# Charge and shape in an antibody interface with a DUF982 protein

The site on this DUF982 domain-containing protein from Ensifer places long, positively charged side chains beside hydrophobic ones. A binder must cover the hydrophobic surface while compensating any charge it removes from water. Here the binder is an antibody Fv, and all structures and outcomes come from comparing computed models, with nothing measured.

Target sequence: MVESWNKCVIISLPELDGAQIVWTPNKATVLLGENWPAASGVAYFDAVDKCSDAMVGTYPWEQVRVAFIAAIAEAKVTRLR

Starting Fv: VH: EVKLEESGGGLVQPGGSMKLSCAASGFTLSNYEINWVRQSPEKGLEWVAEINKGGNSEAIYYAESVKERFTILRDDSKSSVYLQMNSLRAEDTGIYYCSRDLAEIDGKPALLFDVWGAGTTVTVSS VL: DIQMTQSPTSLSASVGETVTITCRTSENIYKLLTWYQQKQGKSPQVLVYNSNNLADGVPSRFSGSGSGTQYSLKINSLQPEDFGTYYCQHIKKDSVTFGGGTKLEIK

Modelled complex:
């Protein structure tokens, strides 16, 4: 089964050209690990943990989206959607 | 092939209610977000409401001018989206379109409405 | 909310001329701007998305440009079928904004 969020998240990150569209915890994990402005903060680590749990099937994907949005706000990353 | 068709418009008095329907054909409605947009000579195109793929209340949005008076709903089993309009005002007069939101093209972000219906006219007149 | 200011509001031009329509935004929208064409009595159709990408089937005489807060739609060598109304649009996470429109008329 190919699973995605009901609504994507679109962000702009300083290191990457163009806006990044995120439909899944998998993509969110890559951005959090490789392209995030700072690997710190309560919301950051919560999002990392929840993305990991969702990829192994132990956490609801829609709630991961909520945690990812909180990490975006914490890091002051530009959110376009 | 891919179509949206609006219906339910007409004449209504201020303070009245009306329900618009948007019927989808040629694609699987449950895979898409749907928007209502209205048009008048004074304001041009004006976004009204958006409903996400699952219809979750957390991702249903309304223009400030219609908030708490309009409700967007979807019934994917009937391939339809609805706009319930209450407490109608003269400024709600216009042509109402439903449109399909397309978040990406070829894997890249693209934020646009790629399919529009022909519209249904709502006239709020005392 | 984002404000989108489209200019001019109306424009008269002859077939064969080149015209430019502008859309200015109150904040950086990262090139996530879409242009629509609406012919009289019809619903809008996508012309350009992401500032400078032509939608399928749109003639190459149309081009979009811009970044940040300033965007333009250029129509080279106007044809009779190009007359109508043009709108810019930006979609945010919880709202959608259209420009006020530009009516393009013959002569």
């Amino acid at each position: 089964m190919v699973e995605s969020w009901n609504k994507c998240v679109i962000i702009s990150l300083p290191e990457l050209d163009g806006a990044q569209i995120v439909w899944t915890p998998n993509k969110a994990t890559v951005l959090l690990g490789e392209n995030w402005p700072a690997a710190s903060g309560v919301a950051y680590f919560d999002a990392v943990d929840k993305c990991s749990d969702a990829m192994v099937g132990t956490y609801p994907w829609e709630q991961v989206r909520v945690a990812f949005i909180a990490a975006i706000a914490e890091a002051k990353v530009t959110r376009l959607r | 092939e891919v179509k949206l068709e609006e219906s339910g418009g007409g004449l209504v008095q201020p303070g009245g209610s009306m329900k618009l329907s948007c019927a989808a054909s040629g694609f699987t409605l449950s895979n898409y977000e749907i928007n209502w947009v209205r048009q008048s000579p004074e304001k041009g195109l004006e976004w009204v409401a958006e409903i996400n793929k699952g219809g979750n209340s957390e991702a249903i949005y309304y223009a400030e001018s219609v908030k708490e008076r309009f409700t967007i709903l979807r019934d994917d089993s009937k391939s339809s989206v609805y706009l319930q309009m209450n407490s109608l005002r003269a400024e709600d007069t216009g042509i109402y379109y439903c449109s399909r939101d397309l978040a990406e093209i070829d894997g890249k972000p693209a934020l646009l409405f790629d399919v529009w219906g022909a519209g249904t006219t709502v006239t709020v007149s005392s | 909310d984002i404000q989108m200011t489209q200019s001019p509001t109306s424009l008269s031009a002859s077939v064969g001329e080149t015209v430019t329509i502008t859309c200015r935004t109150s904040e950086n929208i990262y090139k996530l701007l879409t242009w629509y064409q609406q012919k009289q009595g019809k619903s809008p159709q996508v012309l350009v998305y992401n500032s400078n990408n032509l939608a399928d089937g749109v003639p190459s005489r149309f081009s979009g440009s811009g970044s940040g807060t300033q965007y333009s739609l250029k129509i080279n060598s106007l044809q009779p079928e190009d007359f109508g109304t043009y709108y810019c649009q930006h979609i945010k996470k919880d709202s959608v904004t259209f420009g006020g429109g530009t009516k393009l008329e013959i002569k």

Numbering is sequential along each chain. The prefixes H: and L: mark the heavy and light chains, and target residues have none. Each design is compared with the parent, the best design so far.

## The loops facing Asn6, Lys7 and Trp23

The first design is H:Ala59Phe + H:Ala103Gly + H:Pro109Leu. Originally H:Ala59 grazes Lys7, H:Ala103 rests on Trp23, and H:Pro109 covers Ile10, Ala19 and Ile21. For this combination, predicted binding is far lower, and no reliable pose emerges. Adding glycine and removing proline may loosen CDR-H3, although the phenylalanine could also be responsible.

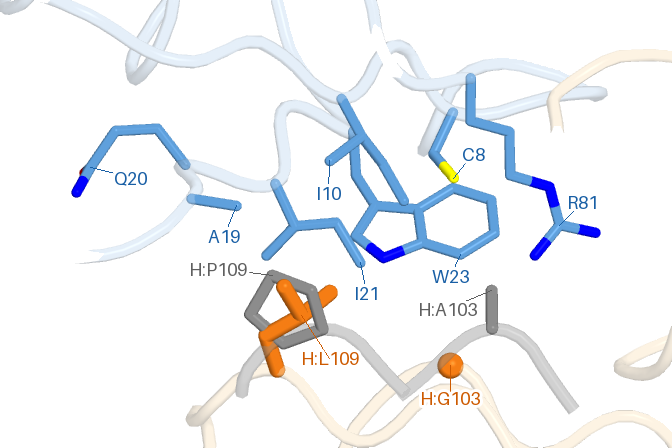
H:Pro109Leu and H:Ala103Gly near Ile10, Ala19, Ile21 and Trp23, with old side chains gray, new ones orange and target residues blue. The close-ups each come from a single predicted structure, whose polar contacts are dashed; the text goes by what most predictions agree on, which may be fewer bonds.

H:Glu33Met + H:Gly54Arg + H:Asn56Ser replaces a glutamate paired with Lys7 and Arg81, and residues that brush Asn6 and Glu62, respectively. This variant seems, in the prediction, to bind more strongly, and becomes the parent. H:Met33 lies against Lys7, H:Arg54 against Asn6, and H:Ser56 hydrogen-bonds to Asn6. A closer fit around this target loop may outweigh the lost salt bridges.

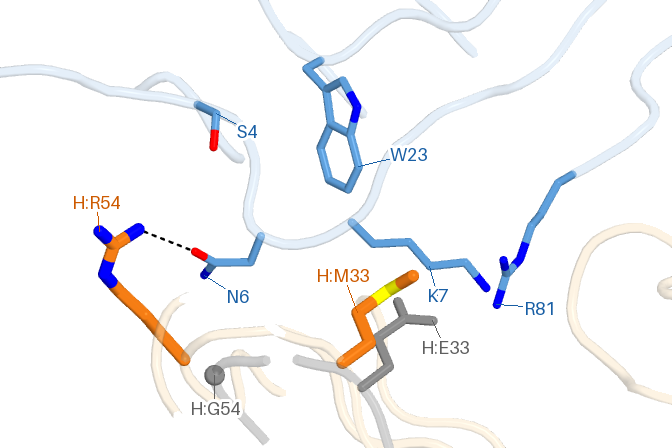
H:Glu33Met and H:Gly54Arg near Asn6, Lys7 and Arg81.

In H:Glu104Ala + L:Lys93Gln, the outgoing glutamate touches Ile21 and hydrogen-bonds to Trp23, while the lysine touches Arg79 and bonds backbone to backbone with Leu80. Our calculations indicate that the pair strongly disfavors complex formation, leaving no dependable pose. Alanine cannot supply the side-chain hydrogen bond, a plausible but unisolated cause.

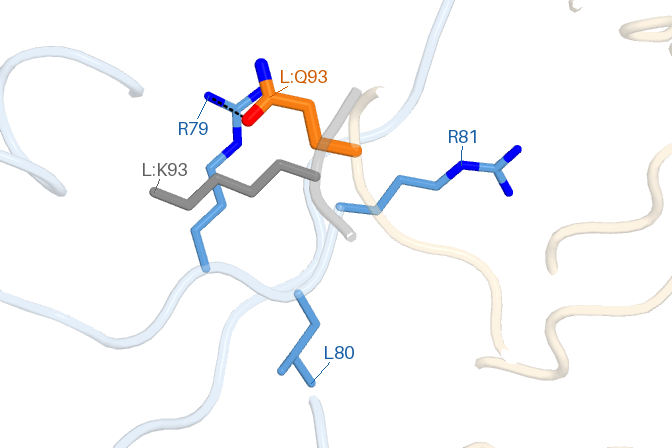
L:Lys93Gln beside Arg79, Leu80 and Arg81.

H:Lys53Met alters a residue that lies against Asn6 and Trp23 and shares a backbone hydrogen bond with Asn6. Under this replacement, predicted binding is essentially unaffected, and the parent stays. Methionine preserves these contacts, suggesting that the positive charge is dispensable.

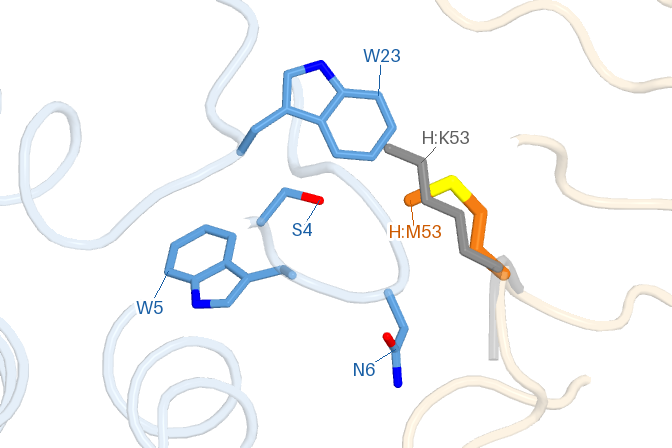
H:Lys53Met beside Asn6 and Trp23.

## Around Arg81

H:Asp101Ser + L:Ile91Leu changes an aspartate that forms a salt bridge with Arg81 and an isoleucine packed against the same arginine. The predicted effect is strongly unfavorable, and the complex cannot be placed with confidence. Serine is short and neutral, so it may leave the arginine poorly compensated.

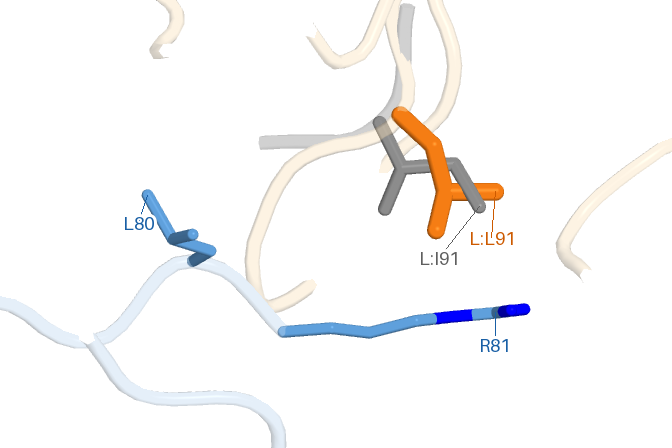
L:Ile91Leu near Leu80 and Arg81, with the variant laid onto the parent's pose.

H:Lys53Asp + H:Asp101Ser changes that salt-bridging aspartate again, together with the lysine against Asn6 and Trp23. We would call this pair a heavy loser for predicted binding. Again no credible pose appears. The shared serine is the natural suspect, although aspartate may also cover Trp23 poorly.

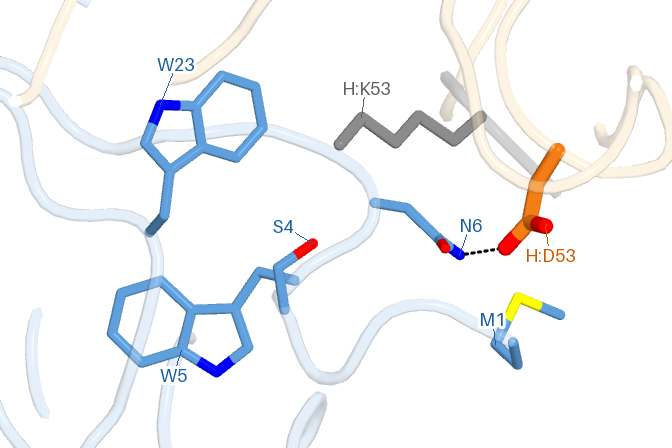
H:Lys53Asp beside Asn6 and Trp23.

H:Met33Glu + H:Arg54Gly + L:Lys93Gln restores the starting residues at positions now touching Lys7 and Asn6, and replaces the lysine beside Arg79 and Leu80. For this design, predicted binding is lower. H:Glu33 regains its salt bridges and L:Gln93 meets Arg79 and Arg81, but H:Lys53 and H:Ser56 lose their hydrogen bonds to Asn6, which may matter more. Because a pose survives with L:Gln93, suspicion for the earlier collapse leans toward H:Glu104Ala.

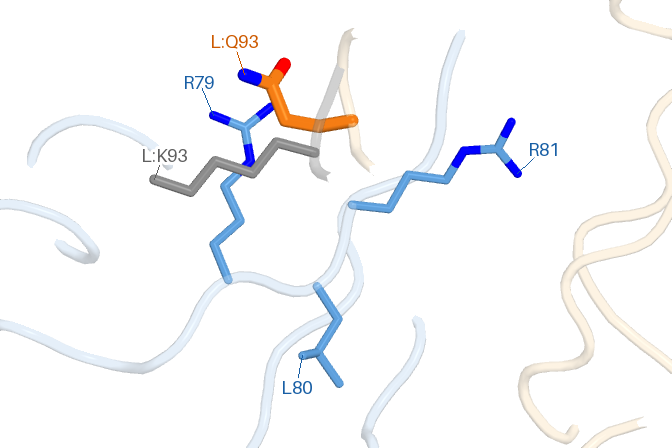
L:Lys93Gln near Arg79, Leu80 and Arg81.

H:Met33Leu + H:Asp101Asn exchanges the methionine on Lys7 and the aspartate paired with Arg81. The modelled variant appears to bind less strongly than the parent. Leucine still touches Lys7, while asparagine offers Arg81 a neutral hydrogen bond. That bond may preserve the pose without fully replacing the salt bridge.

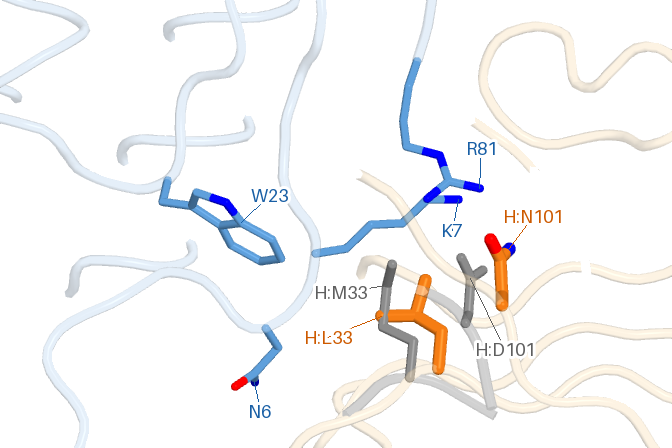
H:Met33Leu and H:Asp101Asn near Lys7 and Arg81.

H:Leu102Ile + H:Leu111Ile concerns CDR-H3 residues with no persistent target contact in the parent. The calculations indicate that it favors complex formation, and it becomes the parent. Neither isoleucine gains a steady contact, so the contacts leave the result unexplained. Branching nearer the backbone might help shape the loop.

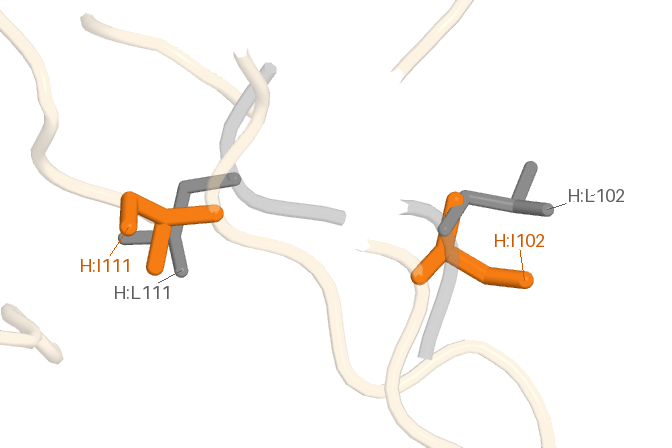
H:Leu102Ile and H:Leu111Ile, with no target residue close enough to be drawn.

## CDR-L3 and the opposing heavy-chain loops

In L:Ile91Pro + L:Lys92His + L:Lys93Pro, the outgoing isoleucine lies on Arg81, L:Lys92 skims Arg79 and Leu80, and L:Lys93 touches Arg79 and bonds to the Leu80 backbone. Under these replacements, predicted binding is better, and all are carried forward. L:Pro91 meets Leu80, L:His92 makes only glancing contact, and L:Pro93 rests on Arg79 while its backbone hydrogen-bonds to Lys7. H:Ile111 also reaches Arg81. The prolines may stiffen the loop, and removing lysines may ease repulsion from the target's basic C terminus.

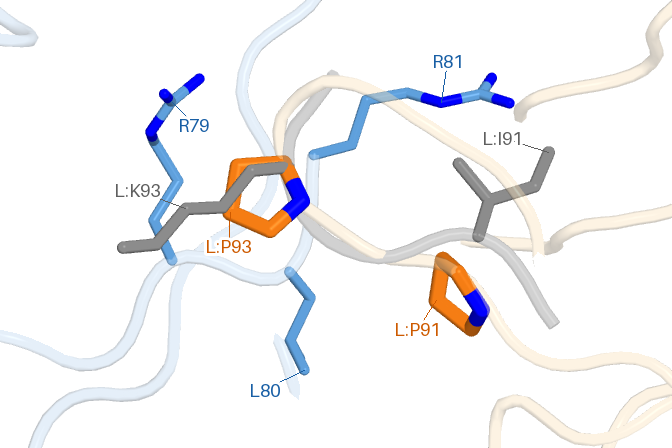
L:Lys93Pro and L:Ile91Pro beside Arg79, Leu80 and Arg81.

H:Met33Ile + H:Pro109Ser changes the methionine on Lys7 and the proline spanning Ile10, Ala19, Gln20 and Ile21. The computed effect on binding is strongly unfavorable. The pose shifts: H:Ile33 meets Trp23, H:Ser109 touches Ile21 and bonds to its backbone, and H:Asp101 loses Arg81. A small polar residue probably covers the hydrophobic patch poorly, though the isoleucine may contribute.

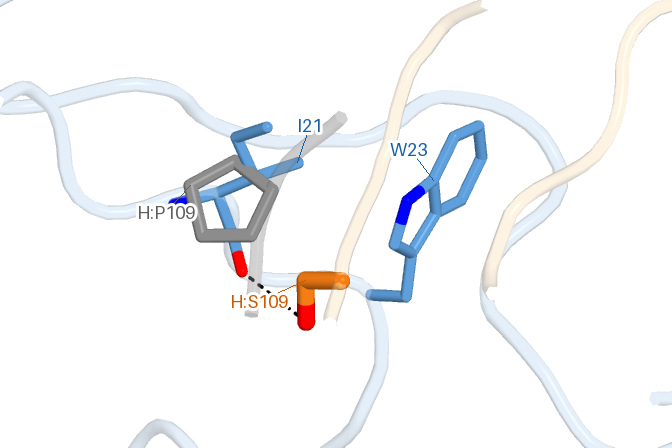
H:Pro109Ser near Ile21 and Trp23, with the parent laid onto the new pose.

H:Ser56Tyr + H:Glu58Trp + L:Pro93Phe puts aromatic rings in place of a serine bonded to Asn6, a glutamate near the like-charged Glu62, and the proline contacting Lys7 and Arg79. This design counts as a severe loss for predicted binding and yields no trustworthy pose. Crowding may outweigh any relief of charge repulsion.

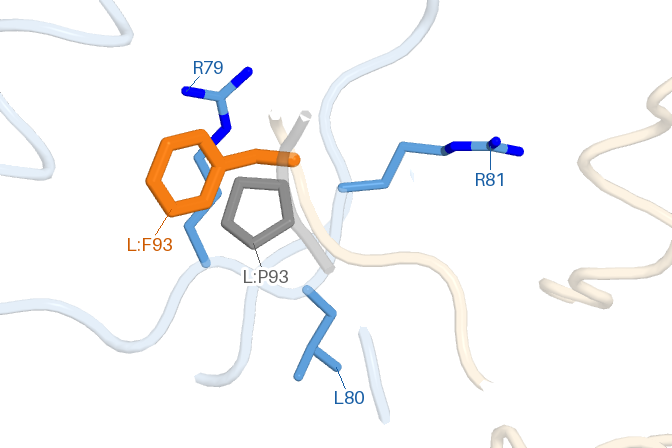
L:Pro93Phe near Arg79, Leu80 and Arg81.

H:Asp101Arg + L:Asn28Ser reverses the charge paired with Arg81 and shortens a residue that scarcely reaches Leu80. For this pair, predicted binding is far lower, with no settled pose. Repulsion between the arginines is the likeliest reason, consistent with the decline of every design that replaces H:Asp101.

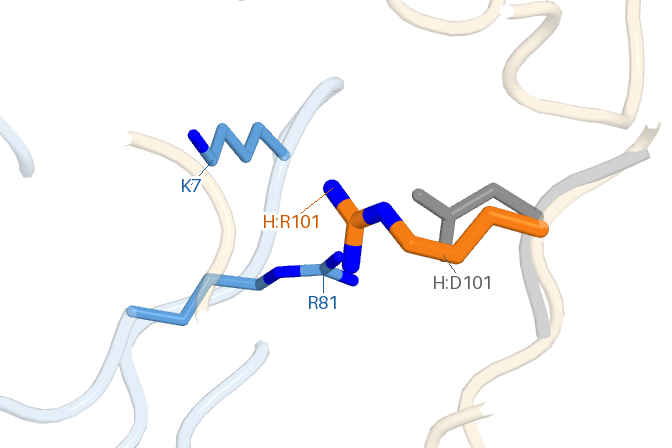
H:Asp101Arg near Lys7 and Arg81, with the variant laid onto the parent's pose.

## CDR-L3 at the target's C terminus

L:Val96Trp enlarges a residue that has no lasting target contact. It seems from the model that this variant binds more strongly, and it becomes the parent. The tryptophan only grazes Arg81, but H:Ile111 gains Ile10, L:Tyr30 regains Thr78 and L:Pro93 reaches Arg81, while some peripheral contacts lapse. The benefit is probably indirect, with the ring supporting neighboring loops.

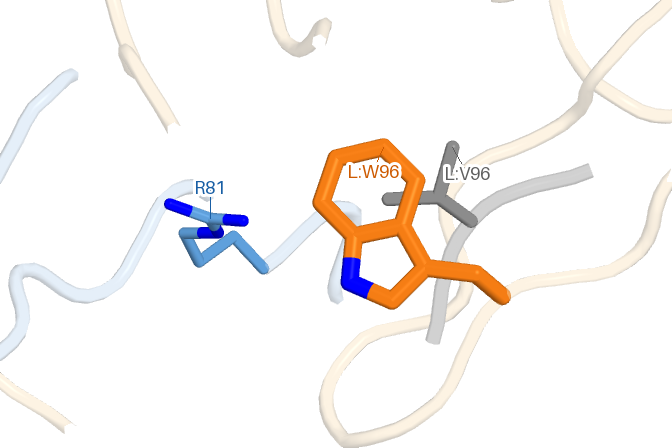
L:Val96Trp near Arg81.

H:Ser56Asn + L:Pro93Leu replaces a serine now bonded to Glu62 and the proline contacting Lys7, Arg79 and Arg81. Our calculations indicate that it strongly disfavors complex formation. In a shifted pose, H:Asn56 has no steady partner, the L:Leu93 backbone bonds to Leu80 and Arg81, and H:Met33 and H:Glu50 both lose Lys7. Either replacement could disturb the arrangement around that lysine.

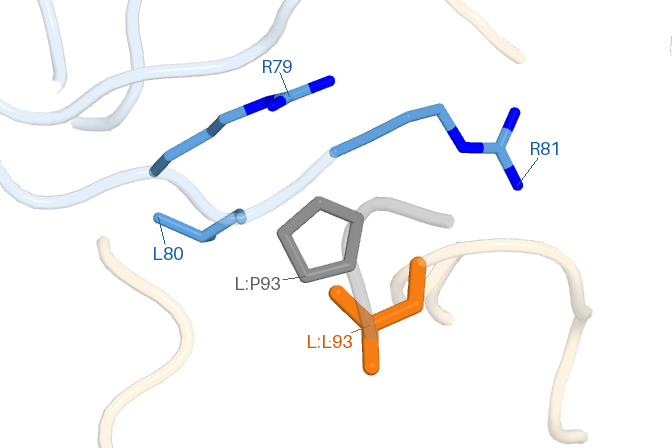
L:Pro93Leu beside Arg79, Leu80 and Arg81.

L:Pro91Trp changes a proline that now only brushes Leu80. Under this replacement, predicted binding is far worse. The tryptophan touches Lys7, Leu80 and Arg81, yet H:Ile111 loses Ile10 and Arg81, and H:Glu58 loses its hydrogen bond to Gln63. The ring appears to gain its contacts by displacing better ones.

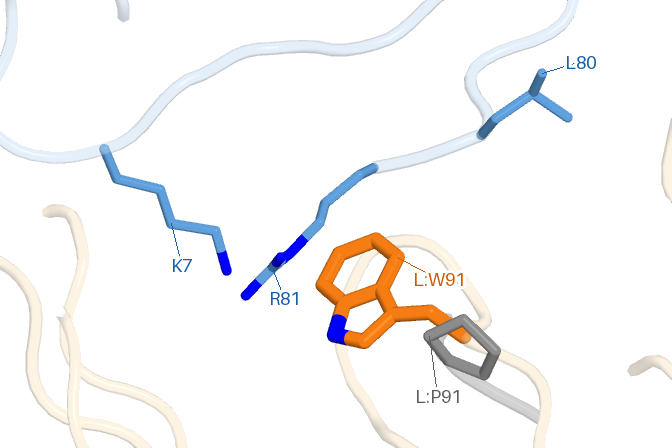
L:Pro91Trp beside Lys7, Leu80 and Arg81.

## What the target asks of a binder

The best design combines H:Glu33Met + H:Gly54Arg + H:Asn56Ser + H:Leu102Ile + H:Leu111Ile with L:Ile91Pro + L:Lys92His + L:Lys93Pro + L:Val96Trp. Its interface is confidently modelled, and its predicted binding is far better than the starting Fv's.

Final Fv: VH: EVKLEESGGGLVQPGGSMKLSCAASGFTLSNYMINWVRQSPEKGLEWVAEINKRGSSEAIYYAESVKERFTILRDDSKSSVYLQMNSLRAEDTGIYYCSRDIAEIDGKPAILFDVWGAGTTVTVSS VL: DIQMTQSPTSLSASVGETVTITCRTSENIYKLLTWYQQKQGKSPQVLVYNSNNLADGVPSRFSGSGSGTQYSLKINSLQPEDFGTYYCQHPHPDSWTFGGGTKLEIK

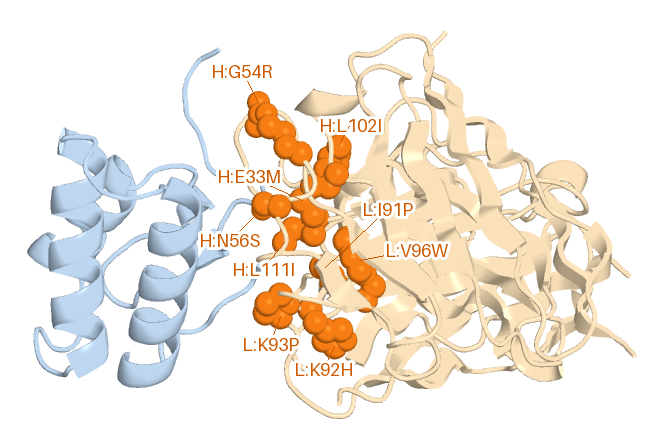
The final complex, with the target pale blue, the binder pale orange and side chains that differ from the start as orange spheres.

The predictions favor acidic partners for the target's basic residues: H:Asp101 for Arg81, H:Glu50 for Lys7, and L:Asp94 for Lys7 and Arg79. Not every neighbor needs a charge, since the preferred design places nonpolar H:Met33 against Lys7. Asn6 is held by the backbone of H:53, where lysine and methionine serve alike, and by H:Arg54. Nearby, the small, polar H:Ser56 bonds to Glu62.

The hydrophobic surface is best served in these models by H:Pro109 and H:Ile111 around Ile10, H:Glu104 against Ile21 and bonded to Trp23, and L:Tyr30 and L:Leu32 on Leu80. In CDR-L3, they favor compact prolines at L:91 and L:93, with tryptophan at L:96.

The predictions argue against tryptophan at L:91. With less certainty, because these changes come only in combinations, they also argue against neutralizing or reversing H:Asp101, truncating H:Glu104, replacing H:Pro109, or enlarging H:Ser56 and L:Pro93.